The surface covered by this binder lies on ubiquitin-conjugating enzyme E2 C. At its center is a helix that displays a leucine and several methionines next to a pair of glutamines. On one side lie a strand and the loop that follows it, and a further helical stretch sits nearby.

Target sequence: MASQNRDPAAASVAAARKGAEPSGGAARGPVGKRLQQELMTLMMSGDKGISAFPESDNLFKWVGTIHGAAGTVYEDLRYKLSLEFPSGYPYNAPTVKFLTPCYHPNVDTQGNICLDILKDKWSALYDVRTILLSIQSLLGEPNIDSPLNTHAAELWKNPTDAARRAAPGW

The binder is a nanobody (VHH) with this starting sequence: QLQLVESGGGLVQAGGSLRLSCTASGSTFLMGWFRQGPGKEREFVASILVKDGSTYYADSVKGRFTISRDNAKNTLYLQMNSLKSEDTAVYYCAALSYDSGGRPQPHWGKGTRVTVSS

Folding the sequences together gives this model.
Amino acid sequence: MASQNRDPAAASVAAARKGAEPSGGAARGPVGKRLQQELMTLMMSGDKGISAFPESDNLFKWVGTIHGAAGTVYEDLRYKLSLEFPSGYPYNAPTVKFLTPCYHPNVDTQGNICLDILKDKWSALYDVRTILLSIQSLLGEPNIDSPLNTHAAELWKNPTDAARRAAPGW
Amino acid sequence: QLQLVESGGGLVQAGGSLRLSCTASGSTFLMGWFRQGPGKEREFVASILVKDGSTYYADSVKGRFTISRDNAKNTLYLQMNSLKSEDTAVYYCAALSYDSGGRPQPHWGKGTRVTVSS
């Protein structure tokens, strides 16, 4: 894995926190350099149905876009997301929320997302591309056992696709 | 609309050096190099942030390659030293620009071939 030639264990946490300062040095720190590479790779890869880039010249806050996957109730829908990267990235997961209202078993009315890779299954090997692809997959394959939206989860348990398509945001 | 024109590719012996250039026809904020070897997928090589010159390298080229940029000429360089047969590839200049709505747009050059012989 391409790191910044620093010990990733303890020393990287301290350096990552310094890299989040608002001065021009934040983009030069290891988190900023990692995010610069991720932006380049993501934009140049051309993955269909996902994109993300910094909201402004703040490299630590991005806007993402996900197209609903073909064959799902979200197929014709586009969703905007916010991604906020902590100073401990990539050892700490970013905060990811829907900005576009999304009616889904694992998304609440505030746009919060219940997805294990954003929480207890986060890995420093994951990146923005993995996050966006995982959320896109979640849209079509919800975890109905631990819903954030119980009404959406009940509609998903019923066999009628028409009921799911009638719901707001579906 | 934004054009990226590479030059400097060629045939070089292992252990040798080569310098690639890429001239951009307009404003960019992030520039870099990718490469595609025979039968392989395109892979990241190096990048440079235009604003502050911050660089990032793939592990496979770290210490051997140097990315740099001449702001006045709007030209990106890749100095490749200690070349190995594994470095044989078509090298592509890549850049991100902002469109009129402030959104990043990707641009690719047509590539320049580098062949490293033993």

Residues are numbered sequentially along each chain, without an antibody numbering scheme. All structures and effects on binding described here come from computer modelling, and none is measured.

On the target, the central helix carries the hydrophobic L39, M40, M43 and M44 and the polar K33, Q36 and Q37. The strand contributes F53 and P54, the loop E55, S56, D57 and L59, and the other helical stretch G24, A27 and R28. Each mutant is compared with its parent, the best design up to that point, which is initially the starting nanobody.

The first substitution is Y56R, at a binder tyrosine that rests against target K33 and Q37. The result is a large predicted loss, and the model finds no reliable placement for the nanobody. A plausible reason is that arginine gives up the flat ring and brings a positive charge close to the target's lysine.

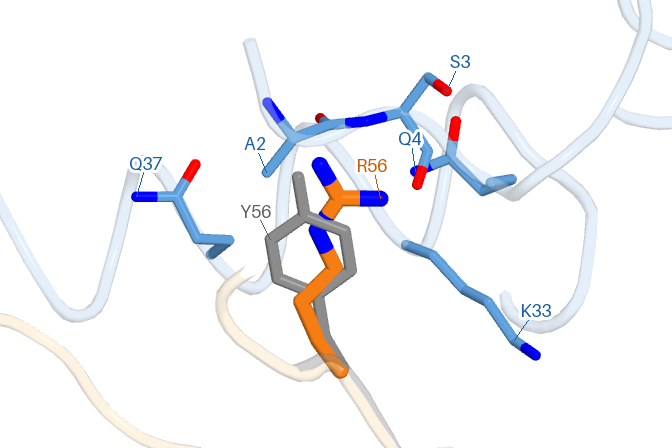
Y56R is overlaid on the parent's pose, with the old side chain in gray, the new one in orange and target residues, including K33 and Q37, in blue. Here and below, any dashes link polar atoms that lie close in one sampled model; a bond that most other predictions lack is treated as absent in the text.

F29I replaces a binder phenylalanine that only grazes target L39. The calculation strongly disfavors it and settles on no convincing complex. So slight a contact does not explain the result, though the ring may help to shape its own binding loop.

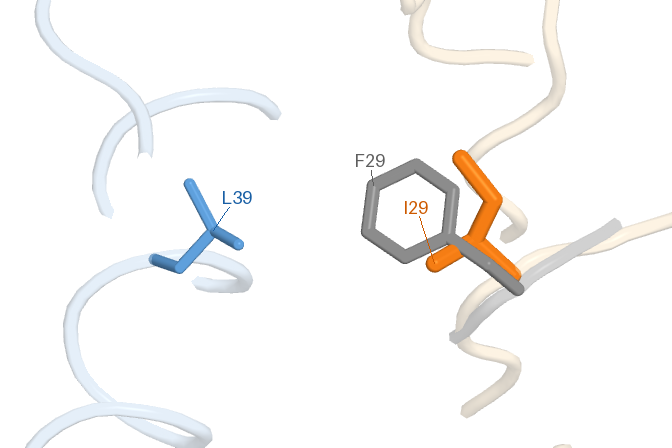
F29I is superimposed on the parent's pose beside target L39.

Binder L30 sits against Q36, L39 and M40 on the target's central helix, and L30W puts tryptophan there. This is expected to hurt badly. No trustworthy bound arrangement emerges, perhaps because the space against the helix is too tight for a double ring.

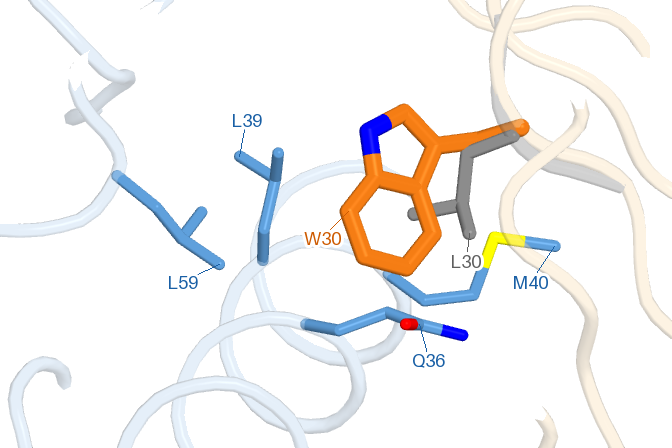
L30W is laid onto the parent's pose with target Q36, L39, M40 and L59.

In D52W, tryptophan replaces a binder aspartate that lies against target R28 and forms a salt bridge with it. The predicted gain is large, and this mutant becomes the parent. The tryptophan lies on target G24, A27 and L59, and a backbone hydrogen bond links it to R28.

The whole nanobody also shifts. Binder F29 reaches target P54, and binder S47 adds contact with M40 and a backbone hydrogen bond to Q36. In exchange, binder L30, F44 and A94 let go of target Q36, Q37 and M44, respectively. Glycine and alanine leave a shallow surface that a broad ring can cover, which may be worth more than a salt bridge competing with water. Some of the benefit may also come from the new pose.

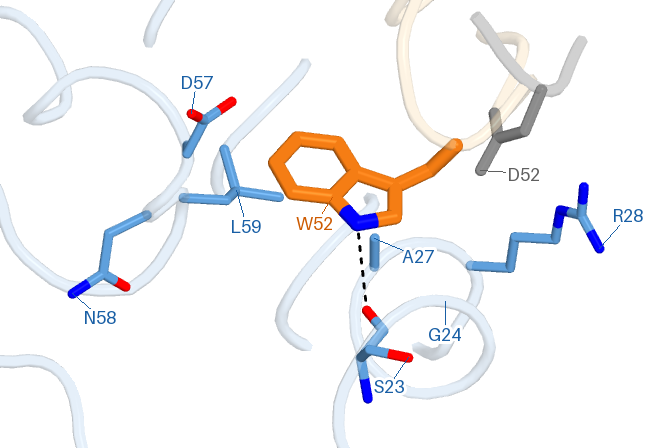
D52W appears among target residues including G24, A27, R28 and L59.

In this parent, binder Y98 hydrogen-bonds to the backbone of target P54 and leans on E55 and S56. Changing it to arginine, Y98R, gives a predicted loss. The arginine only brushes P54 and S56, and contacts elsewhere rearrange, with binder F29 leaving target P54. The acidic residues of the target loop might seem to invite a positive charge, but the arginine forms no salt bridge to replace what the tyrosine supplies.

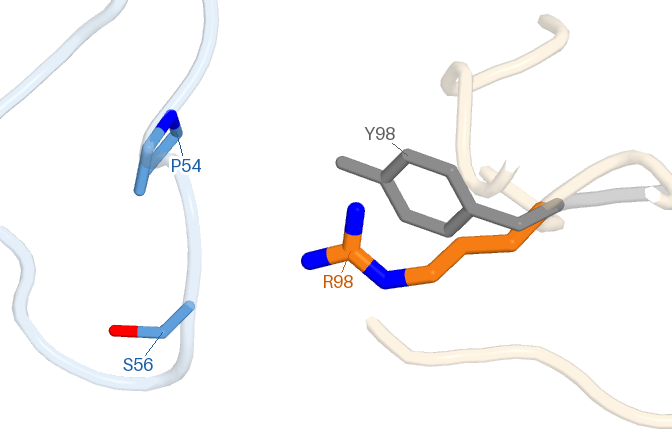
Y98R is shown near target P54 and S56, with the parent laid onto the mutant's pose.

L49F enlarges a binder leucine that touches target Q36. The mutant is disfavored by the calculation. Phenylalanine keeps Q36 and reaches target L59, but the nanobody moves. Although some contacts form, binder F29, S47 and S54 lose their packing with target P54, M40 and R28, respectively. The larger ring probably costs more through that displacement than it earns locally.

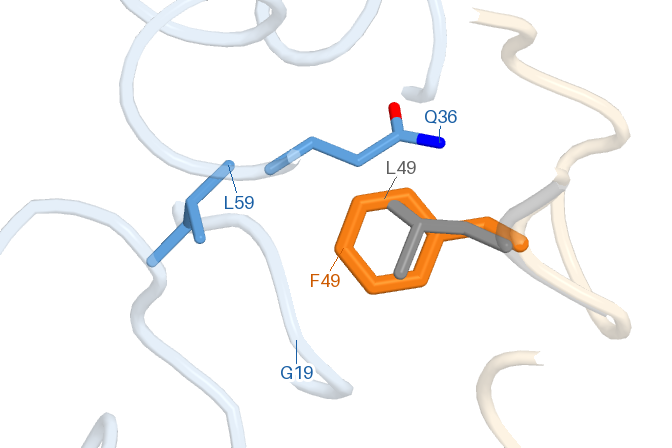
L49F is drawn with target G19, Q36 and L59, the parent being overlaid on the mutant's pose.

Binder L96 spans the target's helix and strand, touching L39, M43 and F53, and L96S makes it small and polar. A large predicted loss follows. Serine retains only M43, and binder Y98 loses its hydrogen bond to target P54. The likely cost is that a hydrophobic patch is left poorly covered and faces a hydroxyl group.

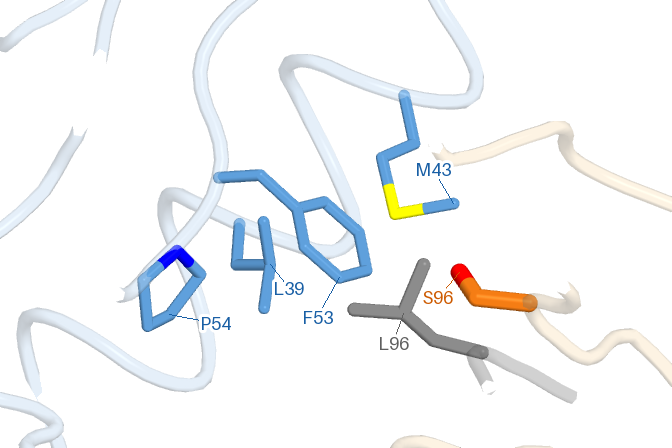
L96S is seen against target L39, M43, F53 and P54.

L96M exchanges the same leucine, with its contacts to target L39, M43 and F53, for another hydrophobic residue. This too is expected to hurt a great deal. Methionine touches only M43, and a new contact between binder W108 and target M43 does not compensate. Hydrophobicity alone seems insufficient, and leucine's forked shape may be what lets it reach helix and strand together.

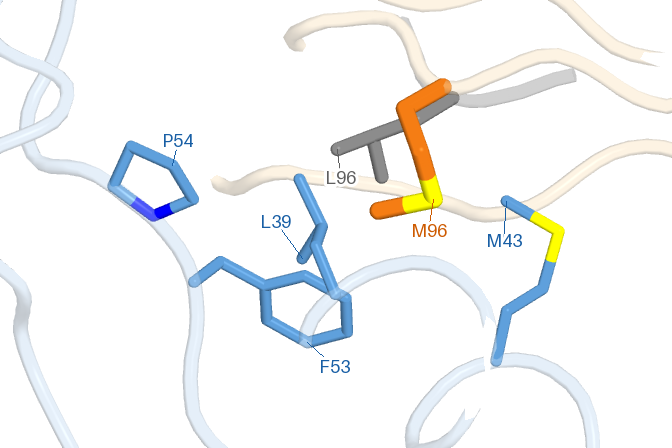
Target L39, M43, F53 and P54 surround the L96M substitution.

W52S removes the binder ring that covers target G24, A27 and L59, at the position with the backbone hydrogen bond to R28. The calculation disfavors the change. Serine makes no lasting contact with the target, the pose shifts, and binder Y98 loses its hydrogen bond to target P54. This suggests that the tryptophan helps to position distant parts of the interface.

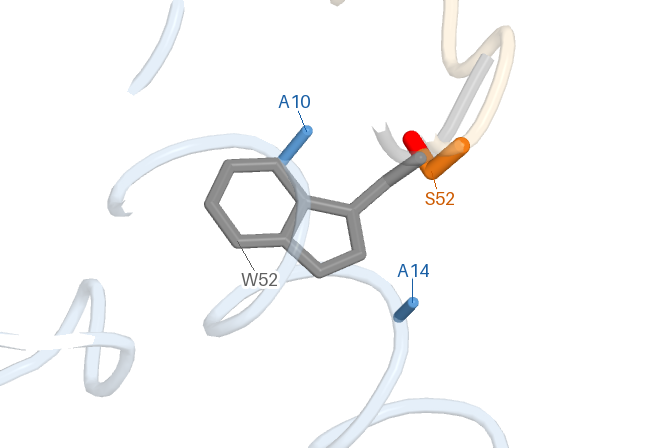
W52S is shown with target A10 and A14, with the parent superimposed on the mutant's pose.

W52F puts a smaller aromatic ring in place of that tryptophan on target G24, A27 and L59. Here the predicted loss is large. Phenylalanine keeps G24, A27 and the backbone bond to R28, and it adds target S23, but it misses L59. Reaching L59 may matter, although the contacts do not explain why phenylalanine fares worse than serine.

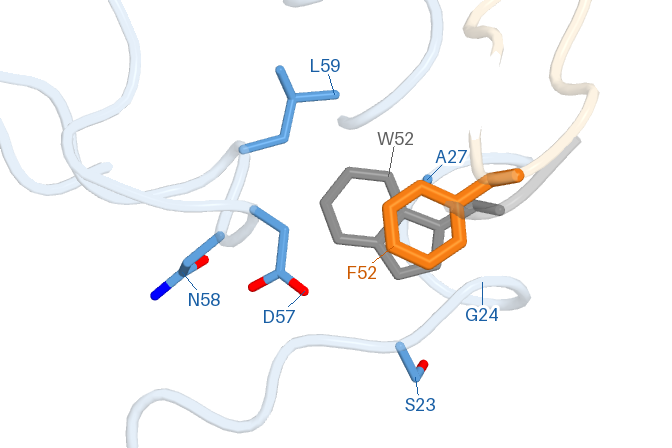
W52F appears with target residues including S23, G24, A27 and L59.

Binder I48 makes only glancing contact with target Q36, and I48Q turns it polar. The prediction is essentially unchanged, so the parent is kept. Glutamine is just as marginal a partner for Q36, which suggests that this side chain contributes little to the interface.

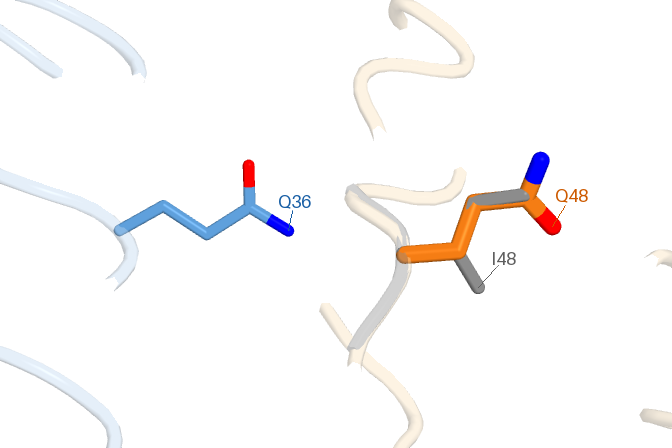
I48Q is drawn beside target Q36, with the parent laid onto the mutant's pose.

Y98F takes the hydroxyl off the binder tyrosine that bonds to the backbone of target P54 and rests on E55 and S56. It is strongly disfavored by the calculation. The ring retains only S56, and binder R103 now lies near the like charge of target K80. Both replacements at position 98 lose the hydrogen bond, so the hydroxyl probably secures the ring against the target loop.

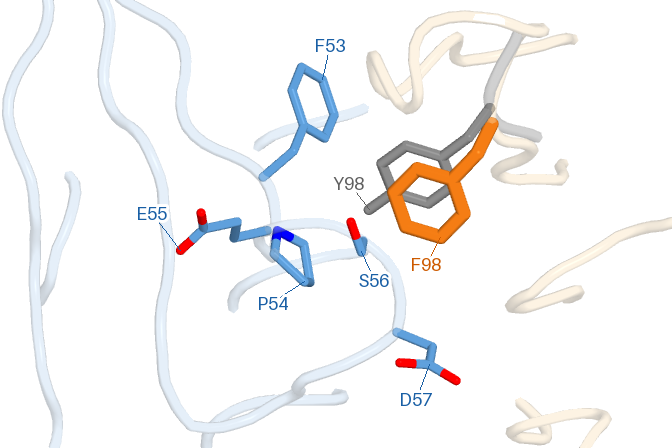
Y98F is shown along the target segment from F53 to D57.

With W52H, histidine replaces the binder tryptophan lying across target G24, A27 and L59. The substitution is expected to hurt. Histidine touches target S23 and A27 and preserves the backbone bond to R28, but loses G24 and L59. Of the residues tried here, only tryptophan reaches from this helical stretch to the loop, which may account for its advantage.

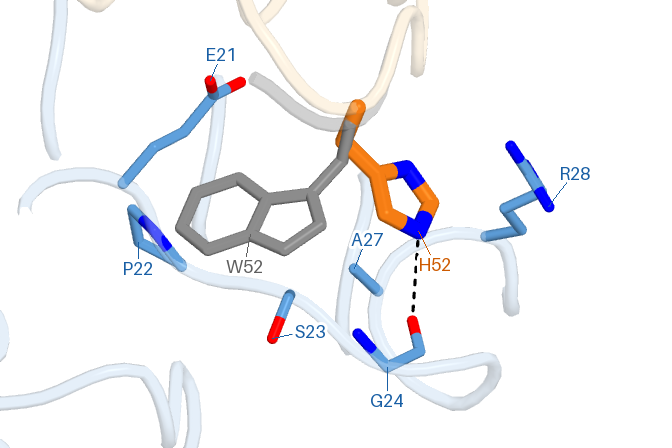
W52H is pictured with target residues including S23, G24, A27 and R28, the parent being overlaid on the mutant's pose.

L96G deletes the binder side chain that meets target L39, M43 and F53. The outcome is a predicted loss. Glycine has only a faint contact with target M44, while binder F29, K51 and A94 pick up target M43, D57 and M44, respectively. These adjustments might be why glycine costs less than serine or methionine, but none of the three reproduces leucine's bridge from helix to strand.

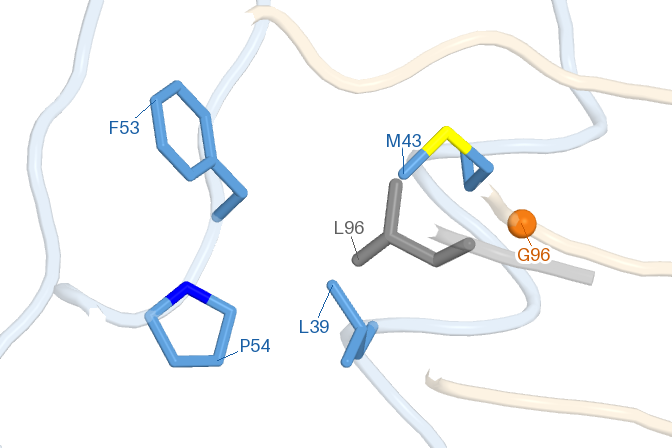
L96G is displayed with target L39, M43, F53 and P54.

P104A alters a binder proline that rests on target F53. The calculation is about neutral, and proline stays. Alanine also touches F53, so a small nonpolar side chain seems sufficient. Elsewhere, binder S54 drops a hydrogen bond to target Q36 with no evident net cost.

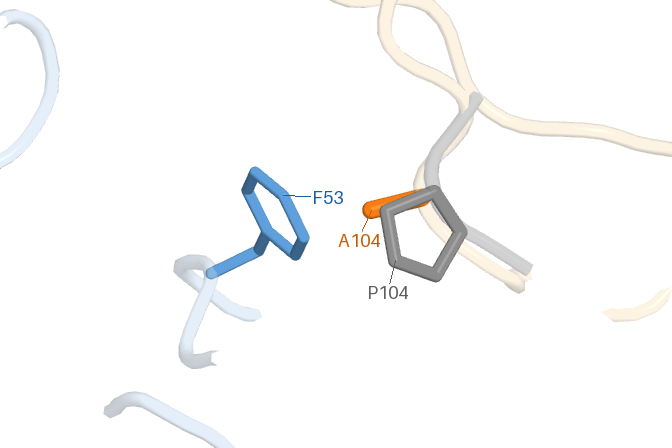
P104A is shown next to target F53.

L30I moves the branch point of a binder leucine that, in the current parent, contacts target L39 and M40. This brings a predicted gain, and the mutant, which also carries D52W, becomes the parent. Isoleucine holds both contacts, and the neighboring binder F29 now packs against target L39. The benefit may come from a better local fit at the same volume, in a space that appears not to admit tryptophan in the starting design.

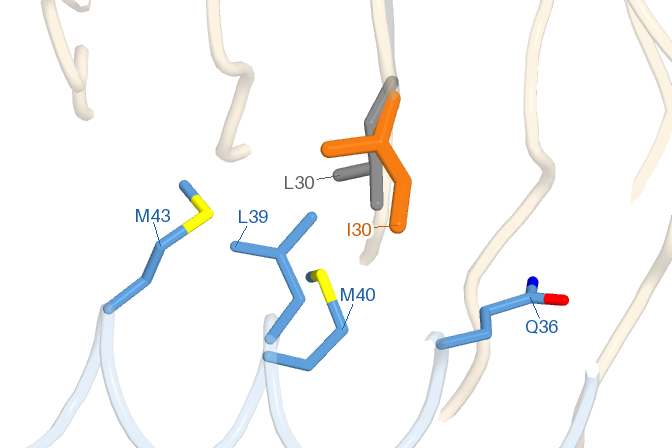
L30I faces target Q36, L39, M40 and M43.

Binder P106 touches target F53, and P106V replaces it with valine. The calculation favors this mutant, and the substitution is kept. Valine retains F53 and adds target M43, which binder I30 now reaches as well. Its branched side chain probably fills out the hydrophobic cluster between the target's helix and strand.

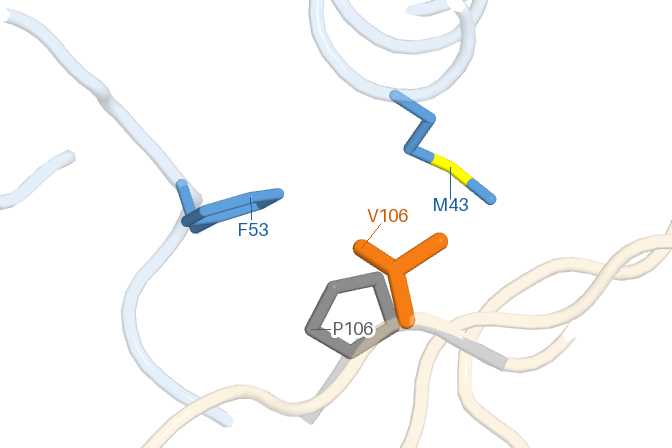
P106V is drawn with target M43 and F53.

The best design overall is D52W+L30I+P106V, with a large predicted gain over the starting nanobody and a confidently modelled interface.

Final sequence: QLQLVESGGGLVQAGGSLRLSCTASGSTFIMGWFRQGPGKEREFVASILVKWGSTYYADSVKGRFTISRDNAKNTLYLQMNSLKSEDTAVYYCAALSYDSGGRPQVHWGKGTRVTVSS

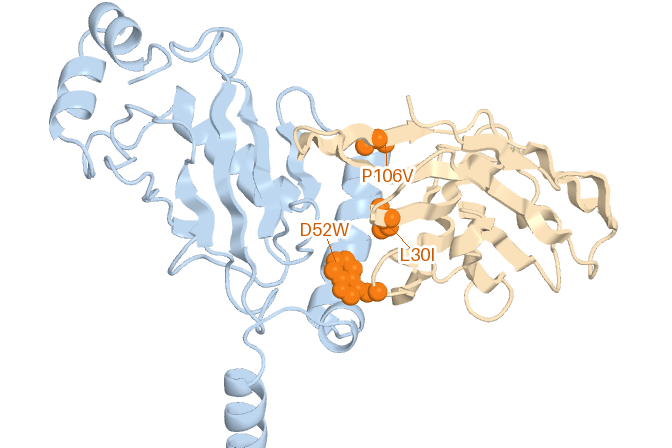
The whole final complex is shown with the target in pale blue, the binder in pale orange and the side chains changed by D52W+L30I+P106V as orange spheres.

Against this target, the predictions favor a binder that covers the hydrophobic patch of L39, M40, M43 and F53 with medium-sized, branched side chains: isoleucine at binder position 30, leucine at 96 and valine at 106. Aromatic residues are preferred around that core. Binder W52 spans target G24, A27 and L59, binder F29 lies between target L39 and the loop, and binder Y98 hydrogen-bonds to the backbone of target P54. At the polar end of the helix, binder S47, S54 and Y56 are modelled as hydrogen-bonding to target Q36 or Q37, although of these only position 56 is probed by a mutant. Binder positions 48 and 104 each tolerate the one substitution tried.

The calculations argue against bulkier rings at binder positions 30 and 49, arginine in place of the tyrosines at 56 and 98, and removal of the ring at 29 or the hydroxyl at 98. They also disfavor every smaller residue tried at 52 and every alternative tried at 96. Because changes as mild as leucine to methionine or tyrosine to phenylalanine carry large predicted losses, side chains for this surface are best chosen by their exact shape and hydrogen bonding as well as by their chemical class.